# Reviewing a minibinder against a Halomonas DUF2170 protein

The surface this binder covers is mostly helical, with an adjoining loop, and mixes hydrophobic side chains with polar and charged ones. It belongs to a DUF2170 family protein from Halomonas, possibly a single domain of it. Every structure and binding outcome here comes from computation, not measurement.

Target sequence: MAPNDTQESGLSIAELFEILTRPERLPLEGGLAWPLGDFELDMRNHAIAMSLDDYSSLSMTITRQSEQWVVMAPIAPLAAVASPERFNAMALRLGMAIPLASIGLTEINGQDYYVAYGQLFAESKPASICSELHATAGAALQAAELLQDELR

Starting binder: MSISRERLKLIREFQIDILKSFGASERLVKFLLDHFKEALRYFAEDNPPEEAEELWKEFKEKIEEAQA

This is the structural model for those sequences.
Amino acid sequence: MAPNDTQESGLSIAELFEILTRPERLPLEGGLAWPLGDFELDMRNHAIAMSLDDYSSLSMTITRQSEQWVVMAPIAPLAAVASPERFNAMALRLGMAIPLASIGLTEINGQDYYVAYGQLFAESKPASICSELHATAGAALQAAELLQDELR
Amino acid sequence: MSISRERLKLIREFQIDILKSFGASERLVKFLLDHFKEALRYFAEDNPPEEAEELWKEFKEKIEEAQA
Repeated sequence: MAPNDTQESGLSIAELFEILTRPERLPLEGGLAWPLGDFELDMRNHAIAMSLDDYSSLSMTITRQSEQWVVMAPIAPLAAVASPERFNAMALRLGMAIPLASIGLTEINGQDYYVAYGQLFAESKPASICSELHATAGAALQAAELLQDELR
Repeated sequence: MSISRERLKLIREFQIDILKSFGASERLVKFLLDHFKEALRYFAEDNPPEEAEELWKEFKEKIEEAQA
């Protein structure tokens, strides 16, 4: 059986893009505001690339997959870190101690990078997505600052 | 998204362990304080603001003790 239902649960990537780029944005619960920045929609990959003014023009992406949103922001290449063993241990513990965002290691363009990342269910409410964008961006920027003590 | 009181207490415990393991540098303390404040904002979505303020005061006391 092949269902012809094209509707997705929750907010779509296109709907999120409209929210992020709309000049007259409604305030979210608790006064939480969507981050300001420049956004580019990639419908082929169901992704939004962003450069966030509120986070020093940090590059970050959010991708909609069938069951989840994935938010990712690069921190630094592994090769730049003097003691990866020390920073890896710190990053693993930080992942237990902060909400919504973790620090991971992944390959970008053939090179290992530390990234901040977050995952949400596809049907997450807009406030949850907004909170994840702020949490992942904040984690990335502040982890980059922490890394200054660990650089070669 | 909301965070329970019990989850906040675990976050506090993990953050104190991090300070003990790696030292309480200004950058690390700022990182942890900012993230705990964010967690409190999620807690306040489903709880009275005065409870969040109480938890914040308790957290700052623990951080100050860990810095001593």

The 68-residue starting binder has no reliably predicted placement on the target. Each variant changes the best design so far.

## 1. I11V+R27A

In silico, the affinity of I11V+R27A declines relative to the start. The changes shorten binder Ile11 in helix 1 and remove the charge of Arg27 in helix 2. Neither design docks convincingly, so contacts cannot explain the decline.

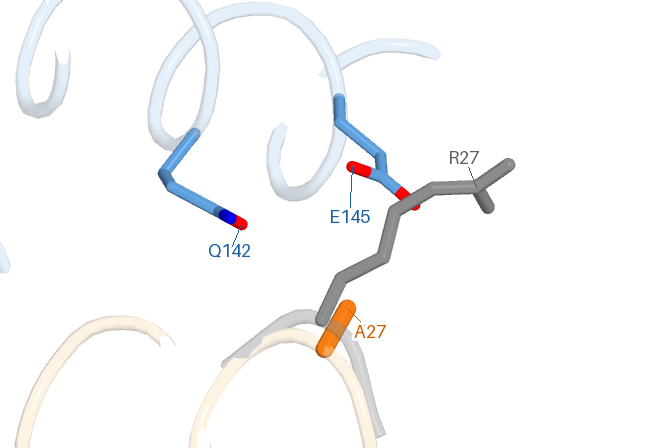
R27A near target Gln142 and Glu145, with the old binder laid onto the new pose; in close-ups the old side chain is gray, the new one orange and target residues blue. Only one of the repeated predictions is pictured each time, with dashes for its possible hydrogen bonds; the description keeps to bonds found in a majority of the models.

## 2. D17S+L32A

D17S+L32A may well bind less tightly than the start, according to the prediction. Helix 1 loses an acid and helix 2 some hydrophobic bulk, while the binder's placement stays uncertain.

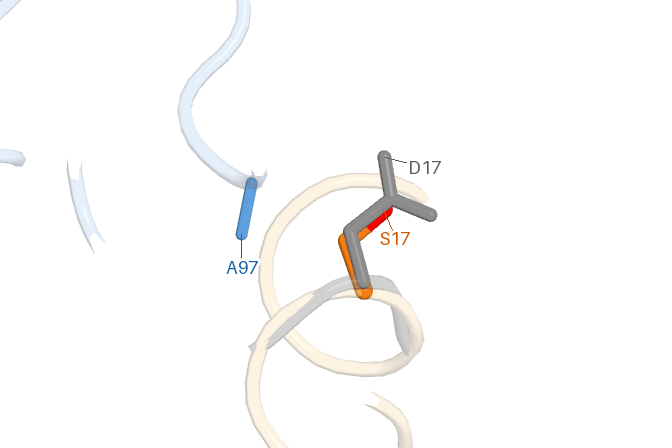
D17S near target Ala97, with the old binder laid onto the new pose.

## 3. M1Y+D17N

With M1Y+D17N, predicted affinity worsens. An aromatic ring at the binder's N-terminus and a neutral amide in helix 1 yield no dependable pose to interpret.

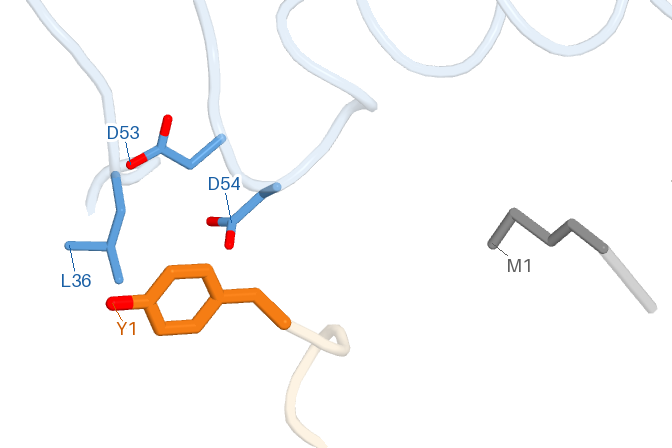
M1Y near target Leu36, Asp53 and Asp54, with the old binder laid onto the new pose.

## 4. I18P+L32M

The modelled consequence of I18P+L32M for binding is a loss. Proline may distort binder helix 1, and methionine adds a more flexible side chain to helix 2, but without a settled pose the cause stays open.

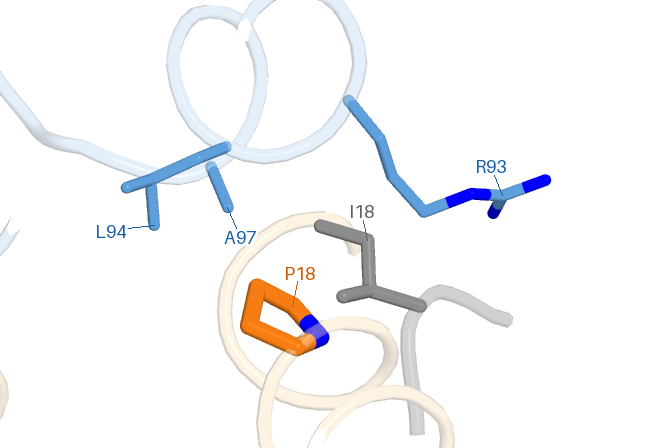
I18P with target Arg93, Leu94 and Ala97.

## 5. Q15E+F22A

Q15E+F22A is predicted to be a weaker binder than the start. Helix 1 gains a negative charge and loses an aromatic ring, and again there are no trustworthy contacts. The starting design remains the best so far.

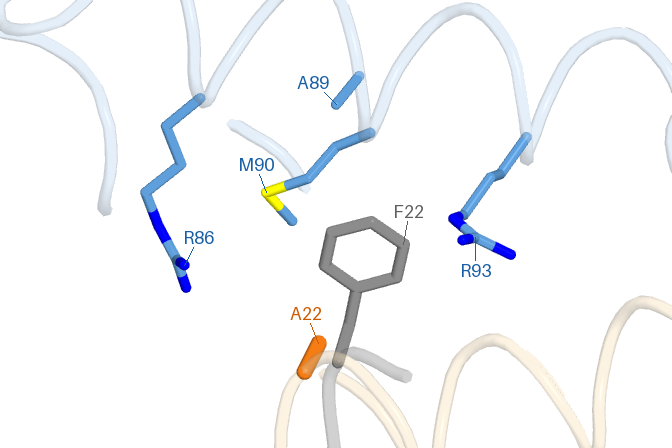
F22A with target Arg86, Ala89, Met90 and Arg93.

## 6. D34E+H35Q

Computed affinity improves with D34E+H35Q, and a credible pose appears. In binder helix 2, Glu34 rests against the target's Gln142, and Gln35 against Ile98 in the target's loop. Glutamate reaches farther than aspartate, and glutamine is more flexible than histidine, which may help the helix settle. Their contributions cannot be separated, and both are carried forward.

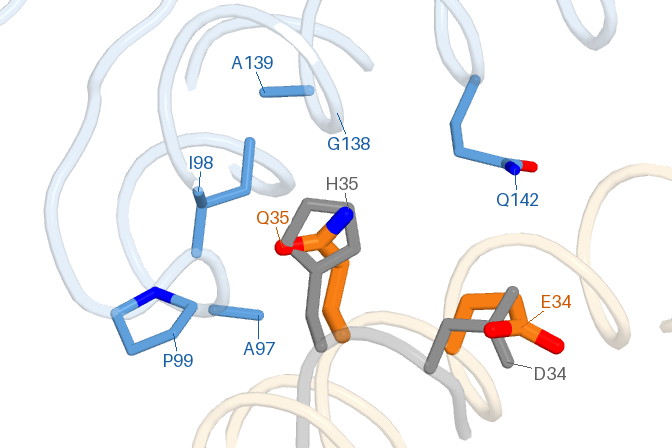
D34E+H35Q with target Ala97, Ile98, Pro99, Gly138, Ala139 and Gln142.

## 7. I3L+R27F

I3L+R27F is expected to bind far less tightly than the best design so far, and the pose becomes unreliable. Binder Ile3, in the N-terminal loop, only grazes target Pro99. Binder Arg27 does much more: it hydrogen-bonds to the target's Glu145 backbone and Gln148, forms a salt bridge with Asp149 and lies against Leu146. Phenylalanine can make none of those polar bonds, so R27F is the likelier cause.

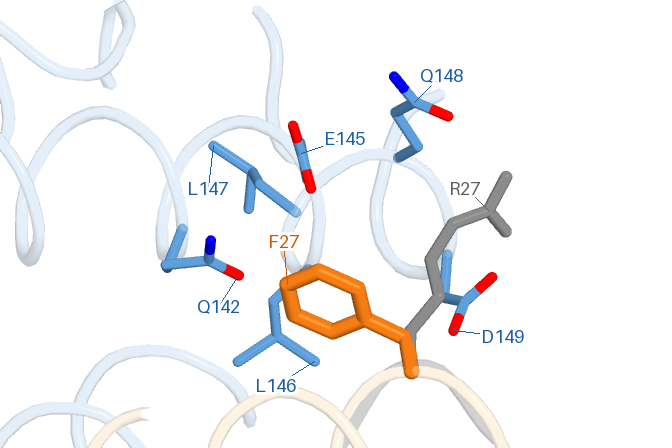
R27F with target Gln142 and Glu145 through Asp149, the variant laid onto the earlier design's pose.

## 8. I11Q+F22M

For I11Q+F22M, modelled affinity worsens. Binder position 11 trades packing on target Ala97 for a hydrogen bond to its backbone. Binder Phe22 covers the target's Arg86, Ala89 and Met90, whereas Met22 shifts to Met90, Arg93 and Leu94.

Elsewhere, binder Gln15 gains packing on target Ala97 and binder Ser21 a hydrogen bond to target Arg93. However, binder Arg27 loses its backbone bond to target Glu145 and its packing on Asp149. The new helix 1 contacts may come at the expense of helix 2.

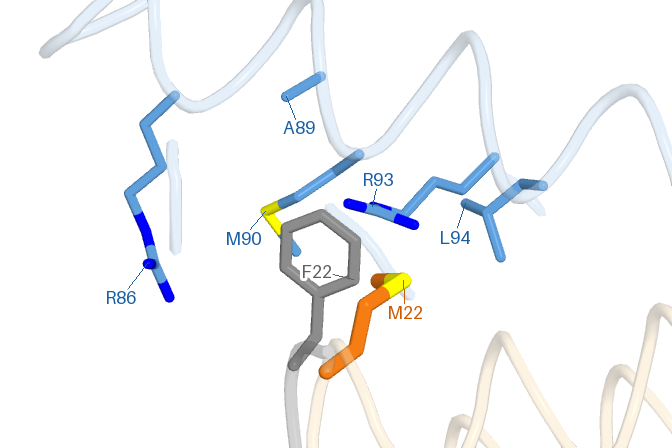
F22M with target Arg86, Ala89, Met90, Arg93 and Leu94.

## 9. D17K+K30E

D17K+K30E brings a predicted loss of affinity. Binder Asp17 only brushes target Arg93, while binder Lys30 forms a salt bridge with target Glu145. Neither replacement keeps a stable contact, and binder Phe22 slides from target Arg86 to Arg93. Both reversals put like charges near each other, and the broken salt bridge plausibly costs more.

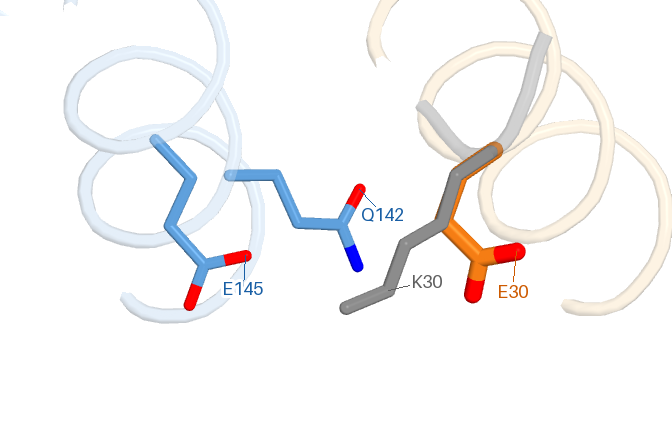
K30E with target Gln142 and Glu145.

## 10. Q15E+F22D

Q15E+F22D is modelled as a far weaker binder, with no clear placement. Binder Gln15 makes only slight contact with target Ala97, but Phe22 sits on the target's Arg86, Ala89 and Met90. Despite the nearby arginine, a small charged aspartate probably cannot replace a ring on this largely nonpolar patch. Glu15 may add to the penalty.

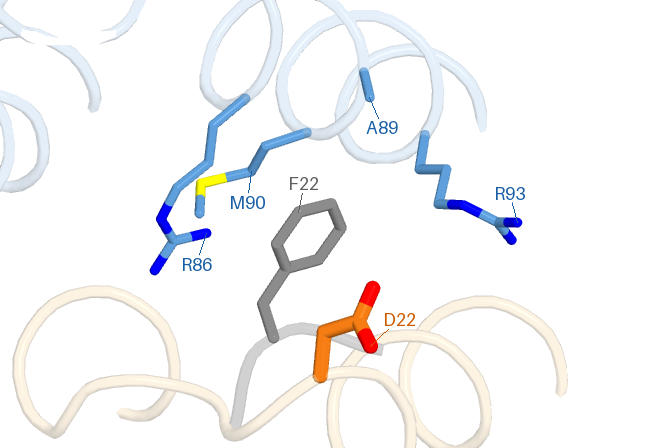
F22D with target Arg86, Ala89, Met90 and Arg93, the variant laid onto the earlier design's pose.

## 11. L28N+A39M

In silico, affinity falls sharply with L28N+A39M, and the pose is lost. In binder helix 2, Leu28 meets target Leu146 and Ala39 meets target Pro99. Asparagine puts a polar group into a hydrophobic contact, and methionine may crowd a space that fits alanine. Either could be responsible.

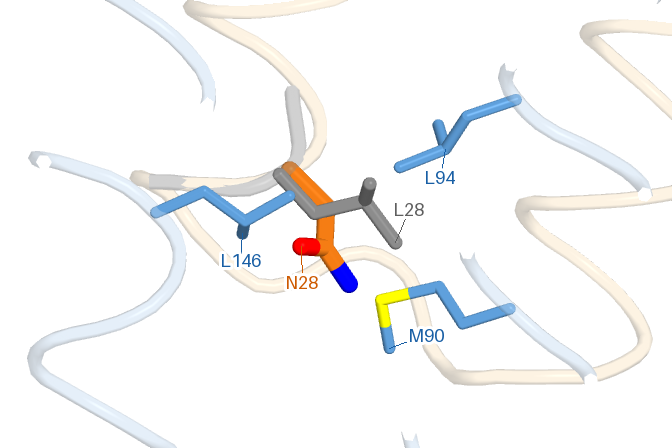
L28N with target Met90, Leu94 and Leu146, the variant laid onto the earlier design's pose.

## 12. L28M+A39L

L28M+A39L is predicted to bind much less tightly, again without a dependable pose. This time the side chain facing target Leu146 stays hydrophobic, so suspicion shifts toward the added bulk beside target Pro99, though the pair cannot establish that.

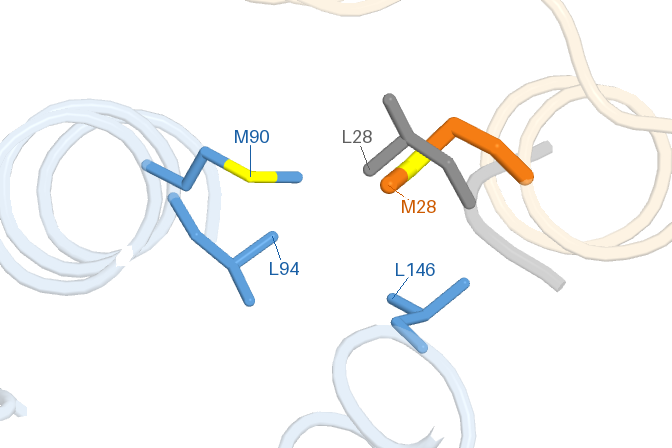
L28M with target Met90, Leu94 and Leu146.

## 13. R27S+A39I

With R27S+A39I, computed affinity worsens greatly and the placement becomes uncertain. Serine is uncharged and too short to reproduce binder Arg27's bonds to the target's Glu145, Gln148 and Asp149. Isoleucine adds branched bulk facing target Pro99. Each position has now appeared in several large predicted losses, always alongside another change.

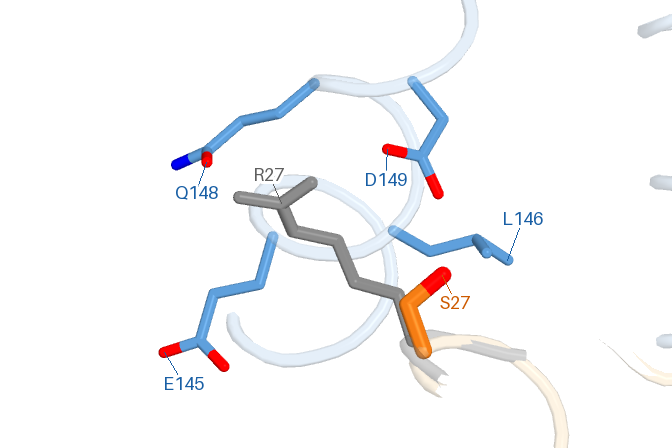
R27S with target Glu145, Leu146, Gln148 and Asp149, the variant laid onto the earlier design's pose.

## 14. L28F+E34I

The modelled result of L28F+E34I is a large loss in binding, and no convincing pose remains. A rigid ring may fit poorly where binder Leu28 meets target Leu146, and isoleucine removes the polar side chain that lies on target Gln142. The D34E+H35Q design remains the best so far.

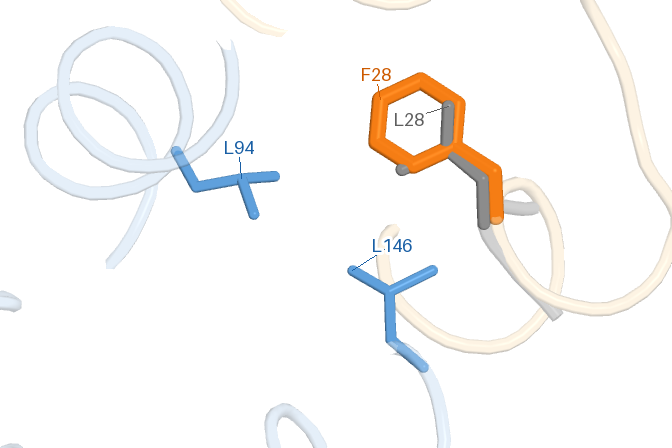
L28F with target Leu94 and Leu146, the variant laid onto the earlier design's pose.

## 15. Q15S+D46S

Q15S+D46S is predicted to be a far stronger binder. Like the glutamine before it, binder Ser15 only skims target Ala97, and position 46 in helix 2 has no lasting target contact either way. These contacts do not explain the gain.

Elsewhere, binder Phe22 adds packing on target Arg93, and binder Tyr42 gains a hydrogen bond to the backbone of target Ser131. The serines may therefore act indirectly, by letting the helices seat better. Both are kept.

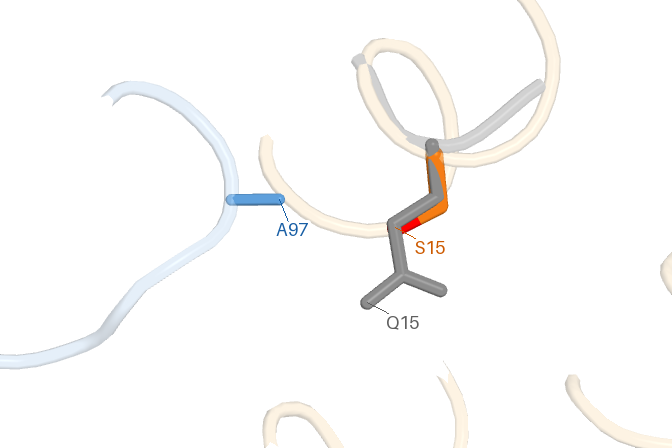
Q15S with target Ala97.

## 16. F14M+L28M

In silico, the affinity of F14M+L28M is on par with the best design so far. Binder Met14, in helix 1, packs on target Met96 as phenylalanine does. Binder Met28 keeps target Leu146 and also reaches Met90 and Leu94. Binder Arg7 gains hydrogen bonds to the target's backbone at Met96 and Ile98, and binder Ile11 reaches target Pro99.

The extra contacts bring no predicted advantage, and neither change is kept. Still, L28M is tolerated here, which points toward A39L as the problem in variant 12, although the backgrounds differ.

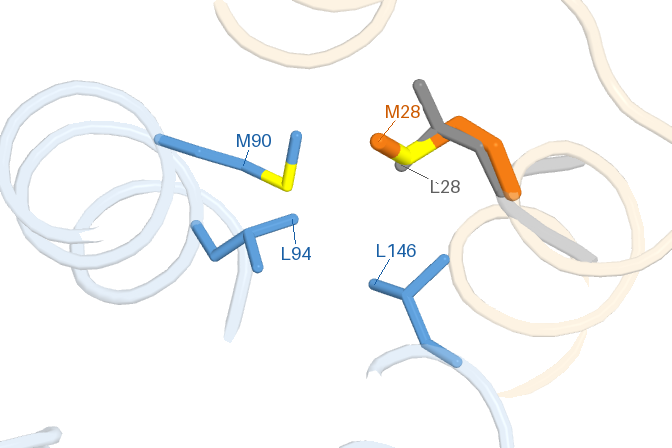
L28M with target Met90, Leu94 and Leu146.

## 17. F14Y+E38V

F14Y+E38V may well bind more tightly, according to the prediction. Binder Tyr14 keeps an aromatic ring on target Met96. In helix 2, Val38 takes over Glu38's contact with target Pro99, while binder Ala39 loses its own. Valine plausibly suits the nonpolar proline ring better than an acid does, though tyrosine may also contribute. Both changes are carried forward.

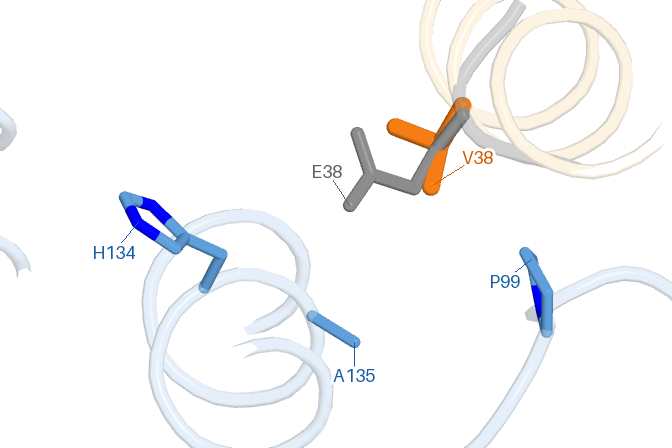
E38V with target Pro99, His134 and Ala135.

## 18. Y14F+V38T

With Y14F+V38T, predicted affinity worsens. Binder Phe14 still meets target Met96, and binder Thr38 still meets target Pro99. Binder Met1 gains contact with target Ser131, and Ala39 regains Pro99. Threonine resembles valine in shape but is more polar, so the result fits a preference for a nonpolar partner for the proline. Losing the tyrosine hydroxyl could matter too, and neither change is kept.

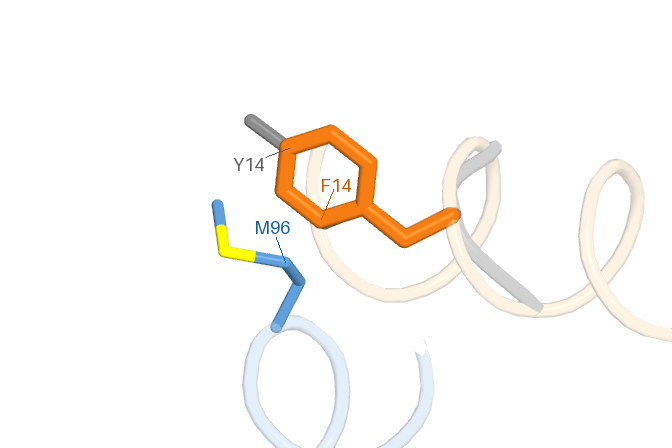
Y14F with target Met96.

## The resulting design and what the target wants

The best design overall is variant 17, carrying F14Y+Q15S+D34E+H35Q+E38V+D46S. It has a confidently modelled interface and is predicted to bind far better than the start.

Final binder: MSISRERLKLIREYSIDILKSFGASERLVKFLLEQFKVALRYFAESNPPEEAEELWKEFKEKIEEAQA

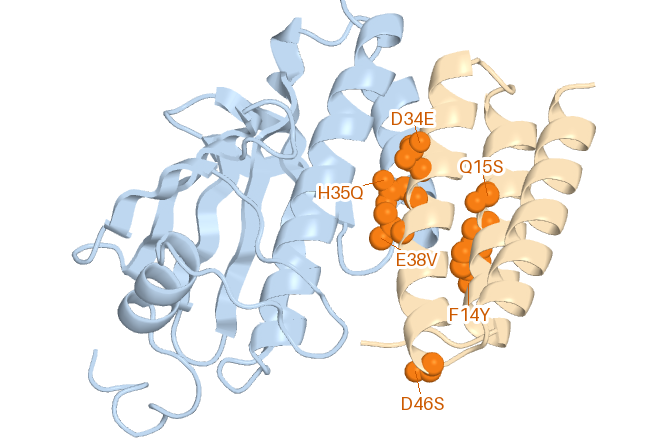
The final complex, with the target pale blue, the binder pale orange and side chains that differ from the start as orange spheres.

The predictions favor hydrophobic cover over the target's helices. Binder Phe22 lies on the target's Ala89, Met90 and Arg93, with Tyr14 on Met96 and Leu28 on Leu146, where methionine also seems acceptable. Binder Ile18 covers target Arg93 and Leu94, and Phe31, never varied, spans target Leu94, Ile98, Gln142, Ala143 and Leu146.

At the acidic edge, they favor long, positive side chains: binder Arg27 for target Asp149, Gln148 and the Glu145 backbone, and binder Lys30 for Glu145. Binder Glu34 and Gln35, facing target Gln142 and Ile98, arrive together with the first credible pose. Around target Pro99, the preferred binder arrangement is a nonpolar Val38, a small Ala39 and Tyr42, which also bonds to the target's Ser131 backbone. The serines at binder positions 15 and 46 are worth keeping, though their role is unclear.

The predictions argue against replacing binder Arg27 or Phe22, reversing the charge at 30, enlarging Ala39, or putting asparagine or phenylalanine at 28. Every variant pairs changes, so each of these preferences remains an inference.